A phenylalanine on a helix of the HTH-type transcriptional activator HxlR sits in the middle of this binding site, with leucines to one side and a polar rim to the other. HxlR is the target, and the binder is a helical miniprotein of 63 residues. All structures and outcomes here are computed predictions, untested by experiment.

Target: MVLNCKYEAVLEVLFGKWKTVILFNLFSNGTMRFSELQKAIPDITKKMLTHHLRELEYHDIVHREVYQQVPPKVEYSISAYGRSLLPVLLAMNEWGMAHGKHLTELYGEESGQ

Starting binder: SLREVQRRANAALRRDPGREGRREAFRIAQDALEEAKRRGASEDEIAILAFMSLYFGFLAAQQ

The predicted pose of the binder on its target:
């Protein structure tokens, strides 16, 4: 069964432990080198970081810049298009907080275990 | 700053990777978000802190 690949890309960008933390670091810290991202995410392997950065670059959420110098410098940042995620993330947080309050009203604080 | 909030939240996780440390990291992000709203921070800063809260909230909800 084949789903619409363009719509499925939304799920690939937004959902995933590693993509979330990579985007969080780039939004929070700005432009970063590969080694800086790896240090900021201590449990991520080089393979996982490389894989996810390539996917995020393919979707034009992350921009990869290569500076032609010796030694070469490679930097990663949130693209201009990637910043369009911010209103979506804000709305998700607002709904999540409201939903948490709703569950607490129904079941008490233990529902948040 | 955003970097400082992240550093504090991650430090809480390093001190206690269990349930209580995850909840503390989430609380740190939530407190930063509420303070940013109160002082009228930019929409971008608020959205990034909201994203931070989503991430640590997800970690805290596991288990």

That residue is target Phe24, and binder Gln6, Phe51, Met52 and Phe56 gather around it. The binder's third helix supplies most of the starting interface, while its first helix meets the rim at target Asn25, Ser28 and Asn29. Each mutant is built on, and compared with, the working design, meaning the best so far.

## Positions 6 and 55

Applying Gln6→Arg and Tyr55→Thr yields a far looser predicted binder. Gln6 had hydrogen-bonded to target Asn25 and Asn29, and Tyr55 had covered target Thr20 and Val21. The mutant cannot be placed reliably, and the effects of the two changes cannot be separated.

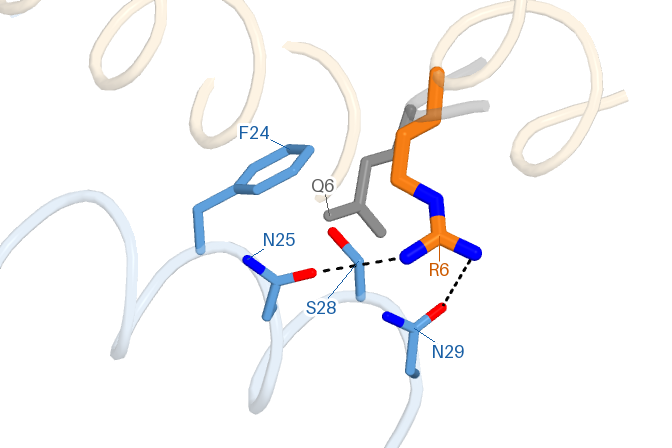
Gln6→Arg beside target Phe24, Asn25, Ser28 and Asn29, with the old side chain gray, the new one orange and target residues blue. The close-ups each come from a single predicted structure, whose polar contacts are dashed; the description keeps to bonds found in a majority of the models.

## Position 44

The sequence containing Asp44→Val is predicted to bind more loosely. Asp44 pairs with target Arg83 and leans on target Leu86. Valine cannot make that salt bridge, which may be why the docking becomes uncertain.

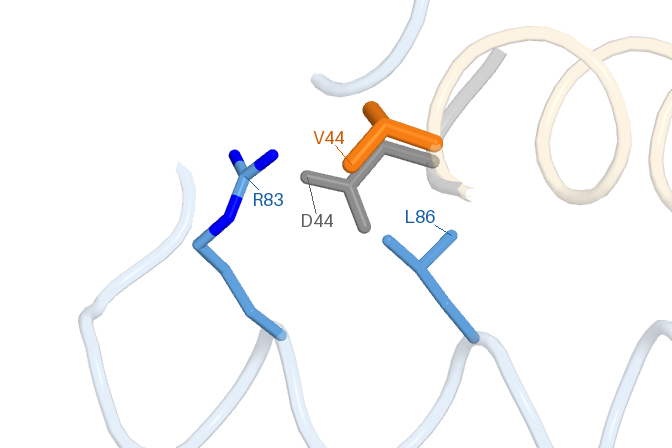
Asp44→Val with target Arg83 and Leu86.

## Position 50

Changing Ala50→Tyr greatly loosens the modelled grip. Ala50 lies against target Leu90 and Asn93, close enough for its backbone to hydrogen-bond to the latter. There is probably no room for a ring, and no convincing complex emerges.

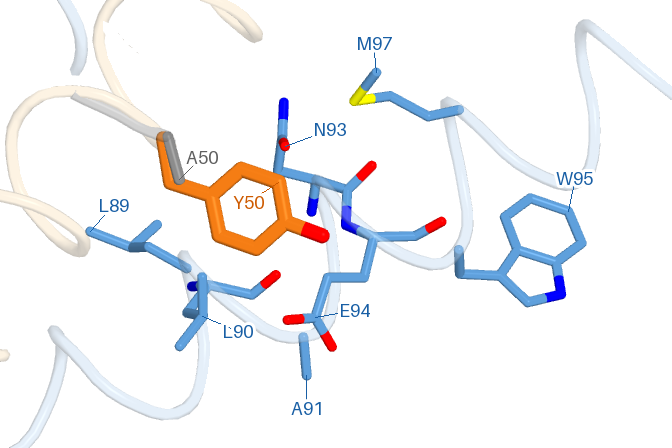
Ala50→Tyr, laid onto the earlier design's pose, among target Leu89, Leu90, Asn93 and Glu94.

## Positions 48 and 53

With Ile48→Ser and Ser53→Asn in place, predicted binding falls. Ile48 had bridged target Phe27 and Leu86, whereas Ser53 only grazed target Asn93. Lost hydrophobic cover is a plausible cause, but the changes come together and the new arrangement is uncertain.

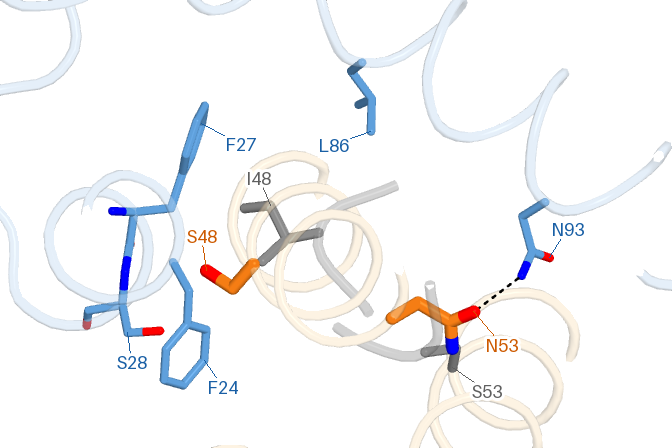
Ile48→Ser and Ser53→Asn near target Phe27, Leu86 and Asn93.

## Positions 6 and 52

Gln6→Met with Met52→Val is expected to make a looser binder. Both original residues touch target Phe24. Methionine lacks glutamine's hydrogen-bonding amide, and valine shortens the reach at 52. Either could matter, and the mutant has no dependable pose to inspect.

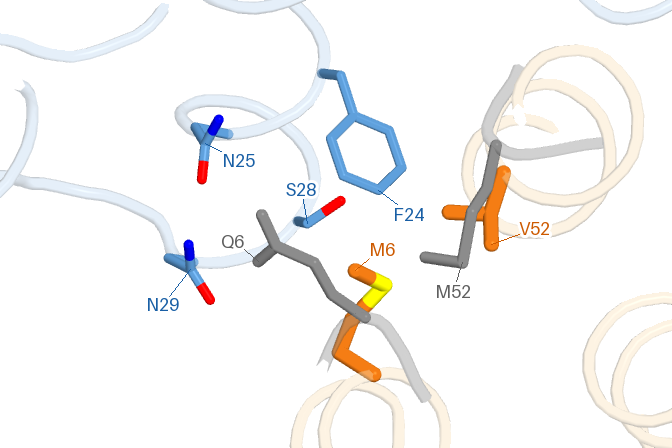
Gln6→Met and Met52→Val around target Phe24, Asn25, Ser28 and Asn29.

## Position 2

Relative to the working design, Leu2→Pro makes the predicted interaction neither stronger nor weaker. Leucine rests on target Ser28 and proline only brushes it, so that contact seems dispensable. Proline is also generally tolerated at the start of a helix. Leu2 stays.

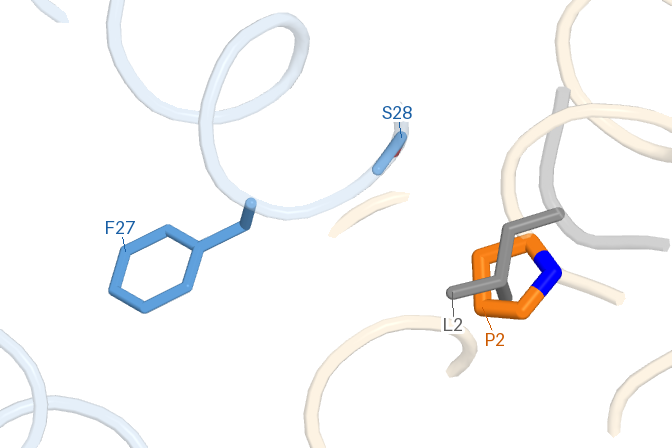
Leu2→Pro beside target Phe27 and Ser28.

## Position 23

Arg23→Ala yields a binder predicted to be about equivalent to the working design. This second-helix arginine skims target Gln113, the last residue of the chain, and alanine makes no lasting contact. So marginal a touch apparently adds little, and the starting sequence remains the working design.

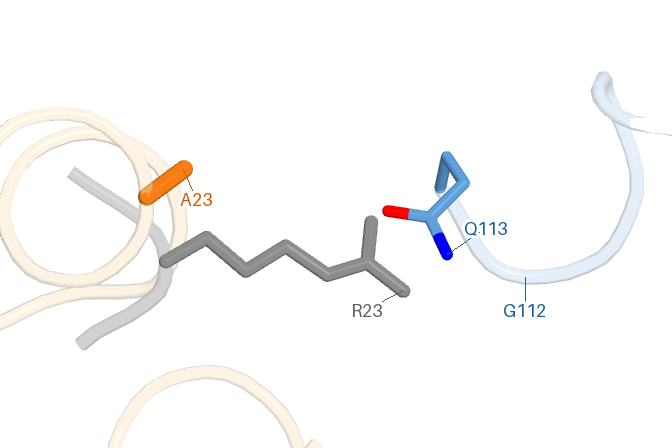
Arg23→Ala near target Gly112 and Gln113.

## Position 52

The sequence containing Met52→Gln is predicted to bind more tightly. Glutamine keeps methionine's packing against target Phe24 and adds a hydrogen bond to target Ser28. A similar length with a polar tip seems to suit this boundary between ring and rim. Gln52 is carried forward.

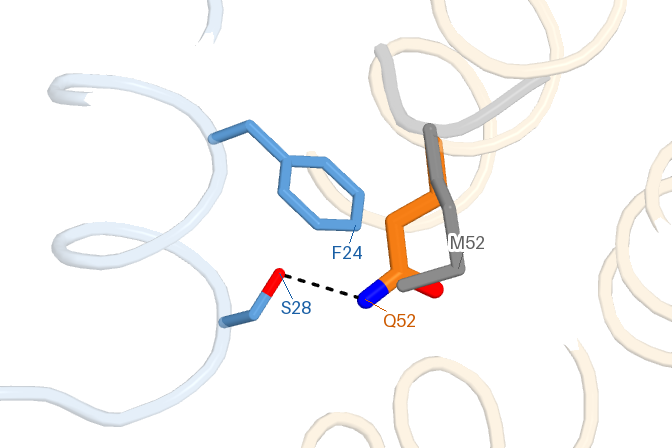
Met52→Gln with target Phe24 and Ser28.

## Position 51

Changing Phe51→Ser leaves the computed grip much looser. The ring had filled a pocket formed by target Thr20, Leu23, Phe24, Phe27 and Leu89, and serine reaches only Phe24 and Leu89. Nearby, binder Ile48 trades target Leu86 for Phe24 and Ser28, and binder Gln52 loses its hydrogen bond. Emptying the pocket appears to unsettle the whole helix.

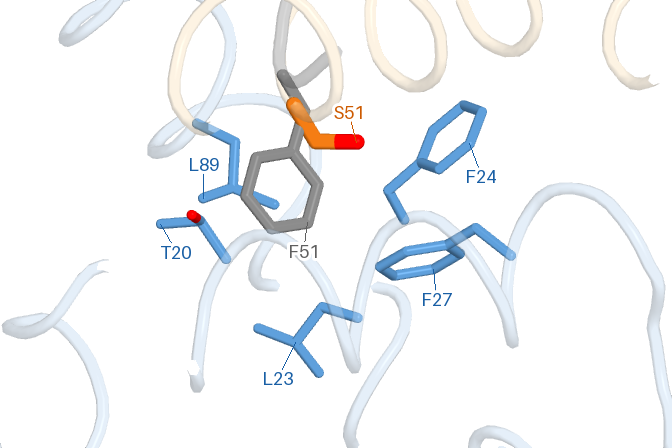
Phe51→Ser among target Thr20, Leu23, Phe24, Phe27 and Leu89.

## Positions 49 and 52

With Leu49→Ala and Gln52→Met in place, predicted binding falls steeply. Methionine still meets target Phe24 but gives up the hydrogen bond to target Ser28, which also loses its packing with binder Leu2 and Gln6. Neither residue at 49 steadily contacts the target, so any contribution there is presumably indirect.

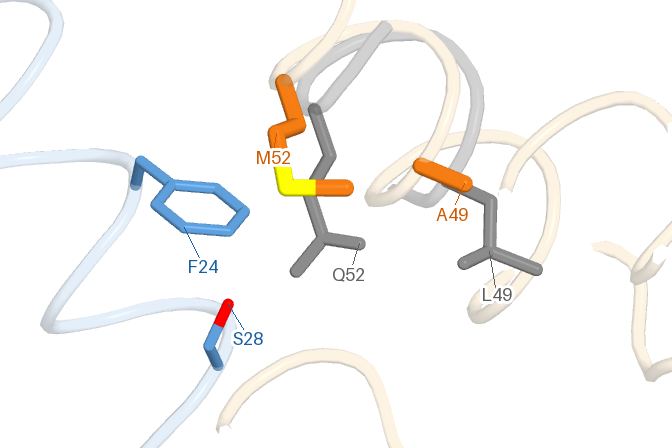
Gln52→Met and Leu49→Ala with target Phe24 and Ser28.

## Positions 37 and 51

Lys37→Arg with Phe51→Tyr is expected to make the binder looser. Arginine preserves lysine's salt bridge to target Glu94. Tyrosine gains a hydrogen bond to the backbone of target Leu14 but loses target Phe24, while binder Gln6 and Ile48 shed contacts. The hydroxyl may shift the ring's seating, although its effect is not isolated.

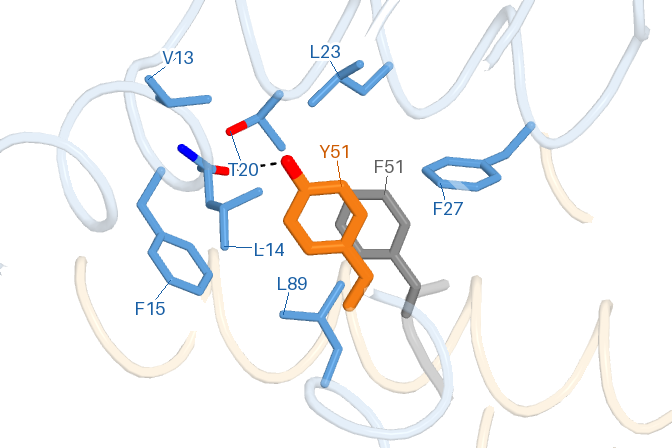
Phe51→Tyr among target Leu14, Thr20, Leu23, Phe27 and Leu89.

## Position 6

Relative to the working design, Gln6→Leu weakens the modelled interaction. Leucine keeps the packing against target Phe24 and Ser28 but cannot hydrogen-bond to target Asn25 and Asn29. This suggests that the amide itself matters at the rim.

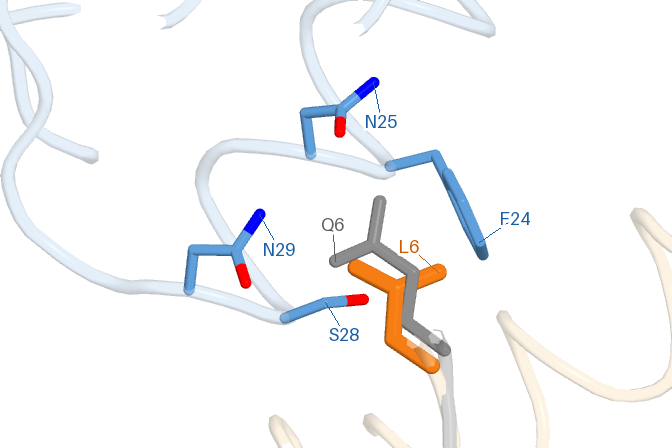
Gln6→Leu beside target Phe24, Asn25, Ser28 and Asn29.

## Positions 3 and 51

Applying Arg3→Ala and Phe51→Ile yields a far looser predicted binder. Arg3 had hydrogen-bonded to both the backbone and side chain of target Asn29. Alanine's side chain cannot do this, and branched isoleucine is a poor copy of a flat ring. Either change could explain why the mutant finds no credible placement.

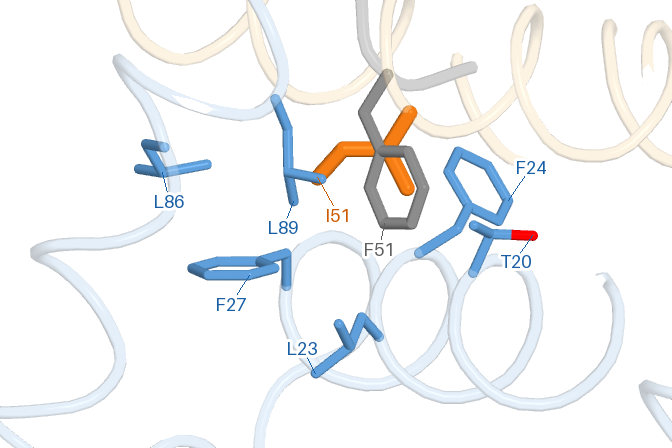
Phe51→Ile among target Thr20, Leu23, Phe24, Phe27 and Leu89.

## Position 56

The sequence containing Phe56→Met is predicted to bind much more loosely. Phe56 lies against target Phe24, which methionine scarcely reaches, and binder Leu2 and Gln6 also slip off target Ser28. The ring may both cover Phe24 and help position the binder's first helix.

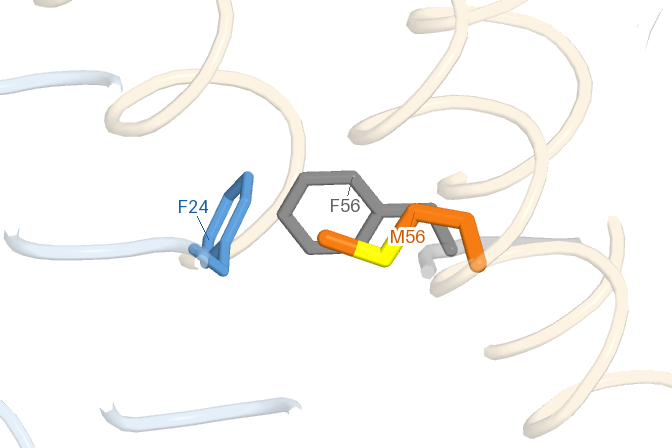
Phe56→Met beside target Phe24.

## Position 58

Changing Phe58→Arg tightens the modelled grip. Phenylalanine had no consistent partner on the target, whereas arginine hydrogen-bonds to the backbone of target Phe15. A long donor side chain apparently extends the interface to an available carbonyl. Arg58 joins the working design.

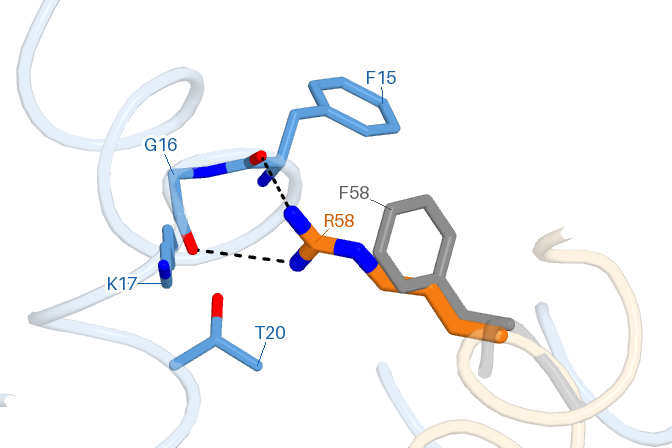
Phe58→Arg near target Phe15, Gly16, Lys17 and Thr20.

## Position 51 again

With Phe51→Gln in place, predicted binding falls sharply. No trustworthy pose remains, probably because a polar amide is costly to bury among target Leu23, Phe27 and Leu89 and cannot fill the space as the ring does.

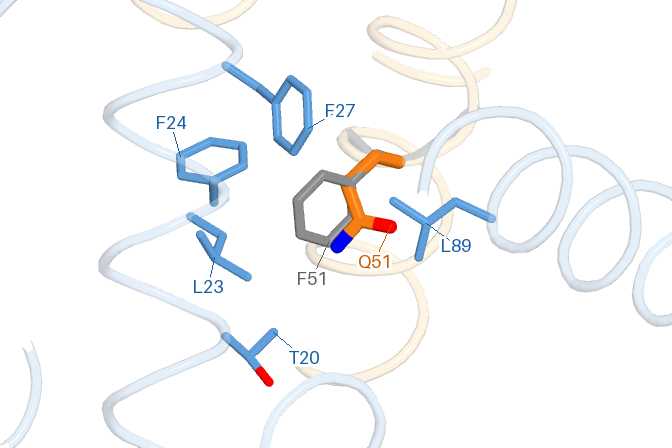
Phe51→Gln, laid onto the earlier design's pose, among target Leu23, Phe24, Phe27 and Leu89.

## Positions 2 and 47

Leu2→Pro with Ala47→Gly is expected to make a tighter binder. Packing against target Ser28 and Leu86, respectively, fades to a light touch, while binder Ile46 gains contact with target Leu90. Proline alone was neutral in an earlier background, which hints that glycine lets the third helix settle differently, but the contacts do not fully explain the gain. Both changes are kept.

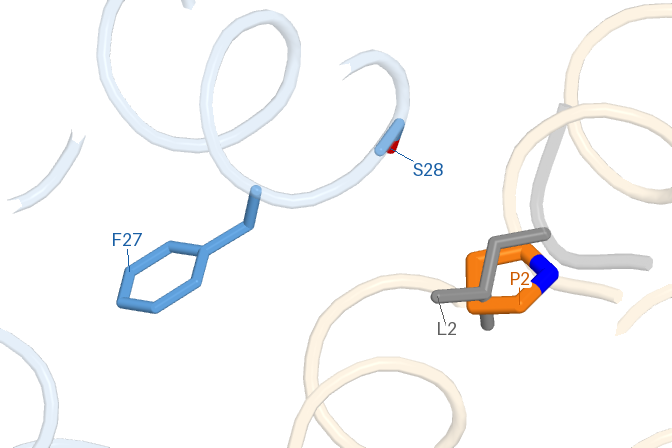
Leu2→Pro near target Phe27 and Ser28.

## What the target wants

The best design overall carries Leu2→Pro, Ala47→Gly, Met52→Gln and Phe58→Arg. It is predicted to bind far better than the start, with a confidently modelled interface.

Final binder: SPREVQRRANAALRRDPGREGRREAFRIAQDALEEAKRRGASEDEIGILAFQSLYFGRLAAQQ

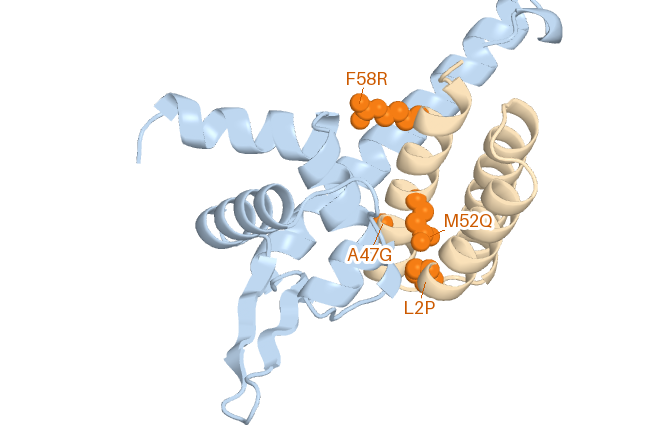
The final complex, with the target pale blue, the binder pale orange and side chains that differ from the start as orange spheres.

The predictions favor a hydrophobic core on the binder's third helix, with phenylalanine at 51 to fill the pocket and at 56 to flank target Phe24. Binder Ile48, Leu54 and Tyr55 extend that surface, though none is tested alone. Small residues suit the close approach to target Leu86 and Leu90: alanine at 50 and, alongside Pro2, glycine at 47.

Around the core, they favor polar side chains with specific partners: Gln6 for target Asn25 and Asn29, Gln52 for target Ser28, Asp44 for target Arg83, and Arg58 for the backbone of target Phe15. They argue against bulk at 50, smaller or more polar residues at 51, methionine at 56, and hydrophobic replacements for those polar contacts.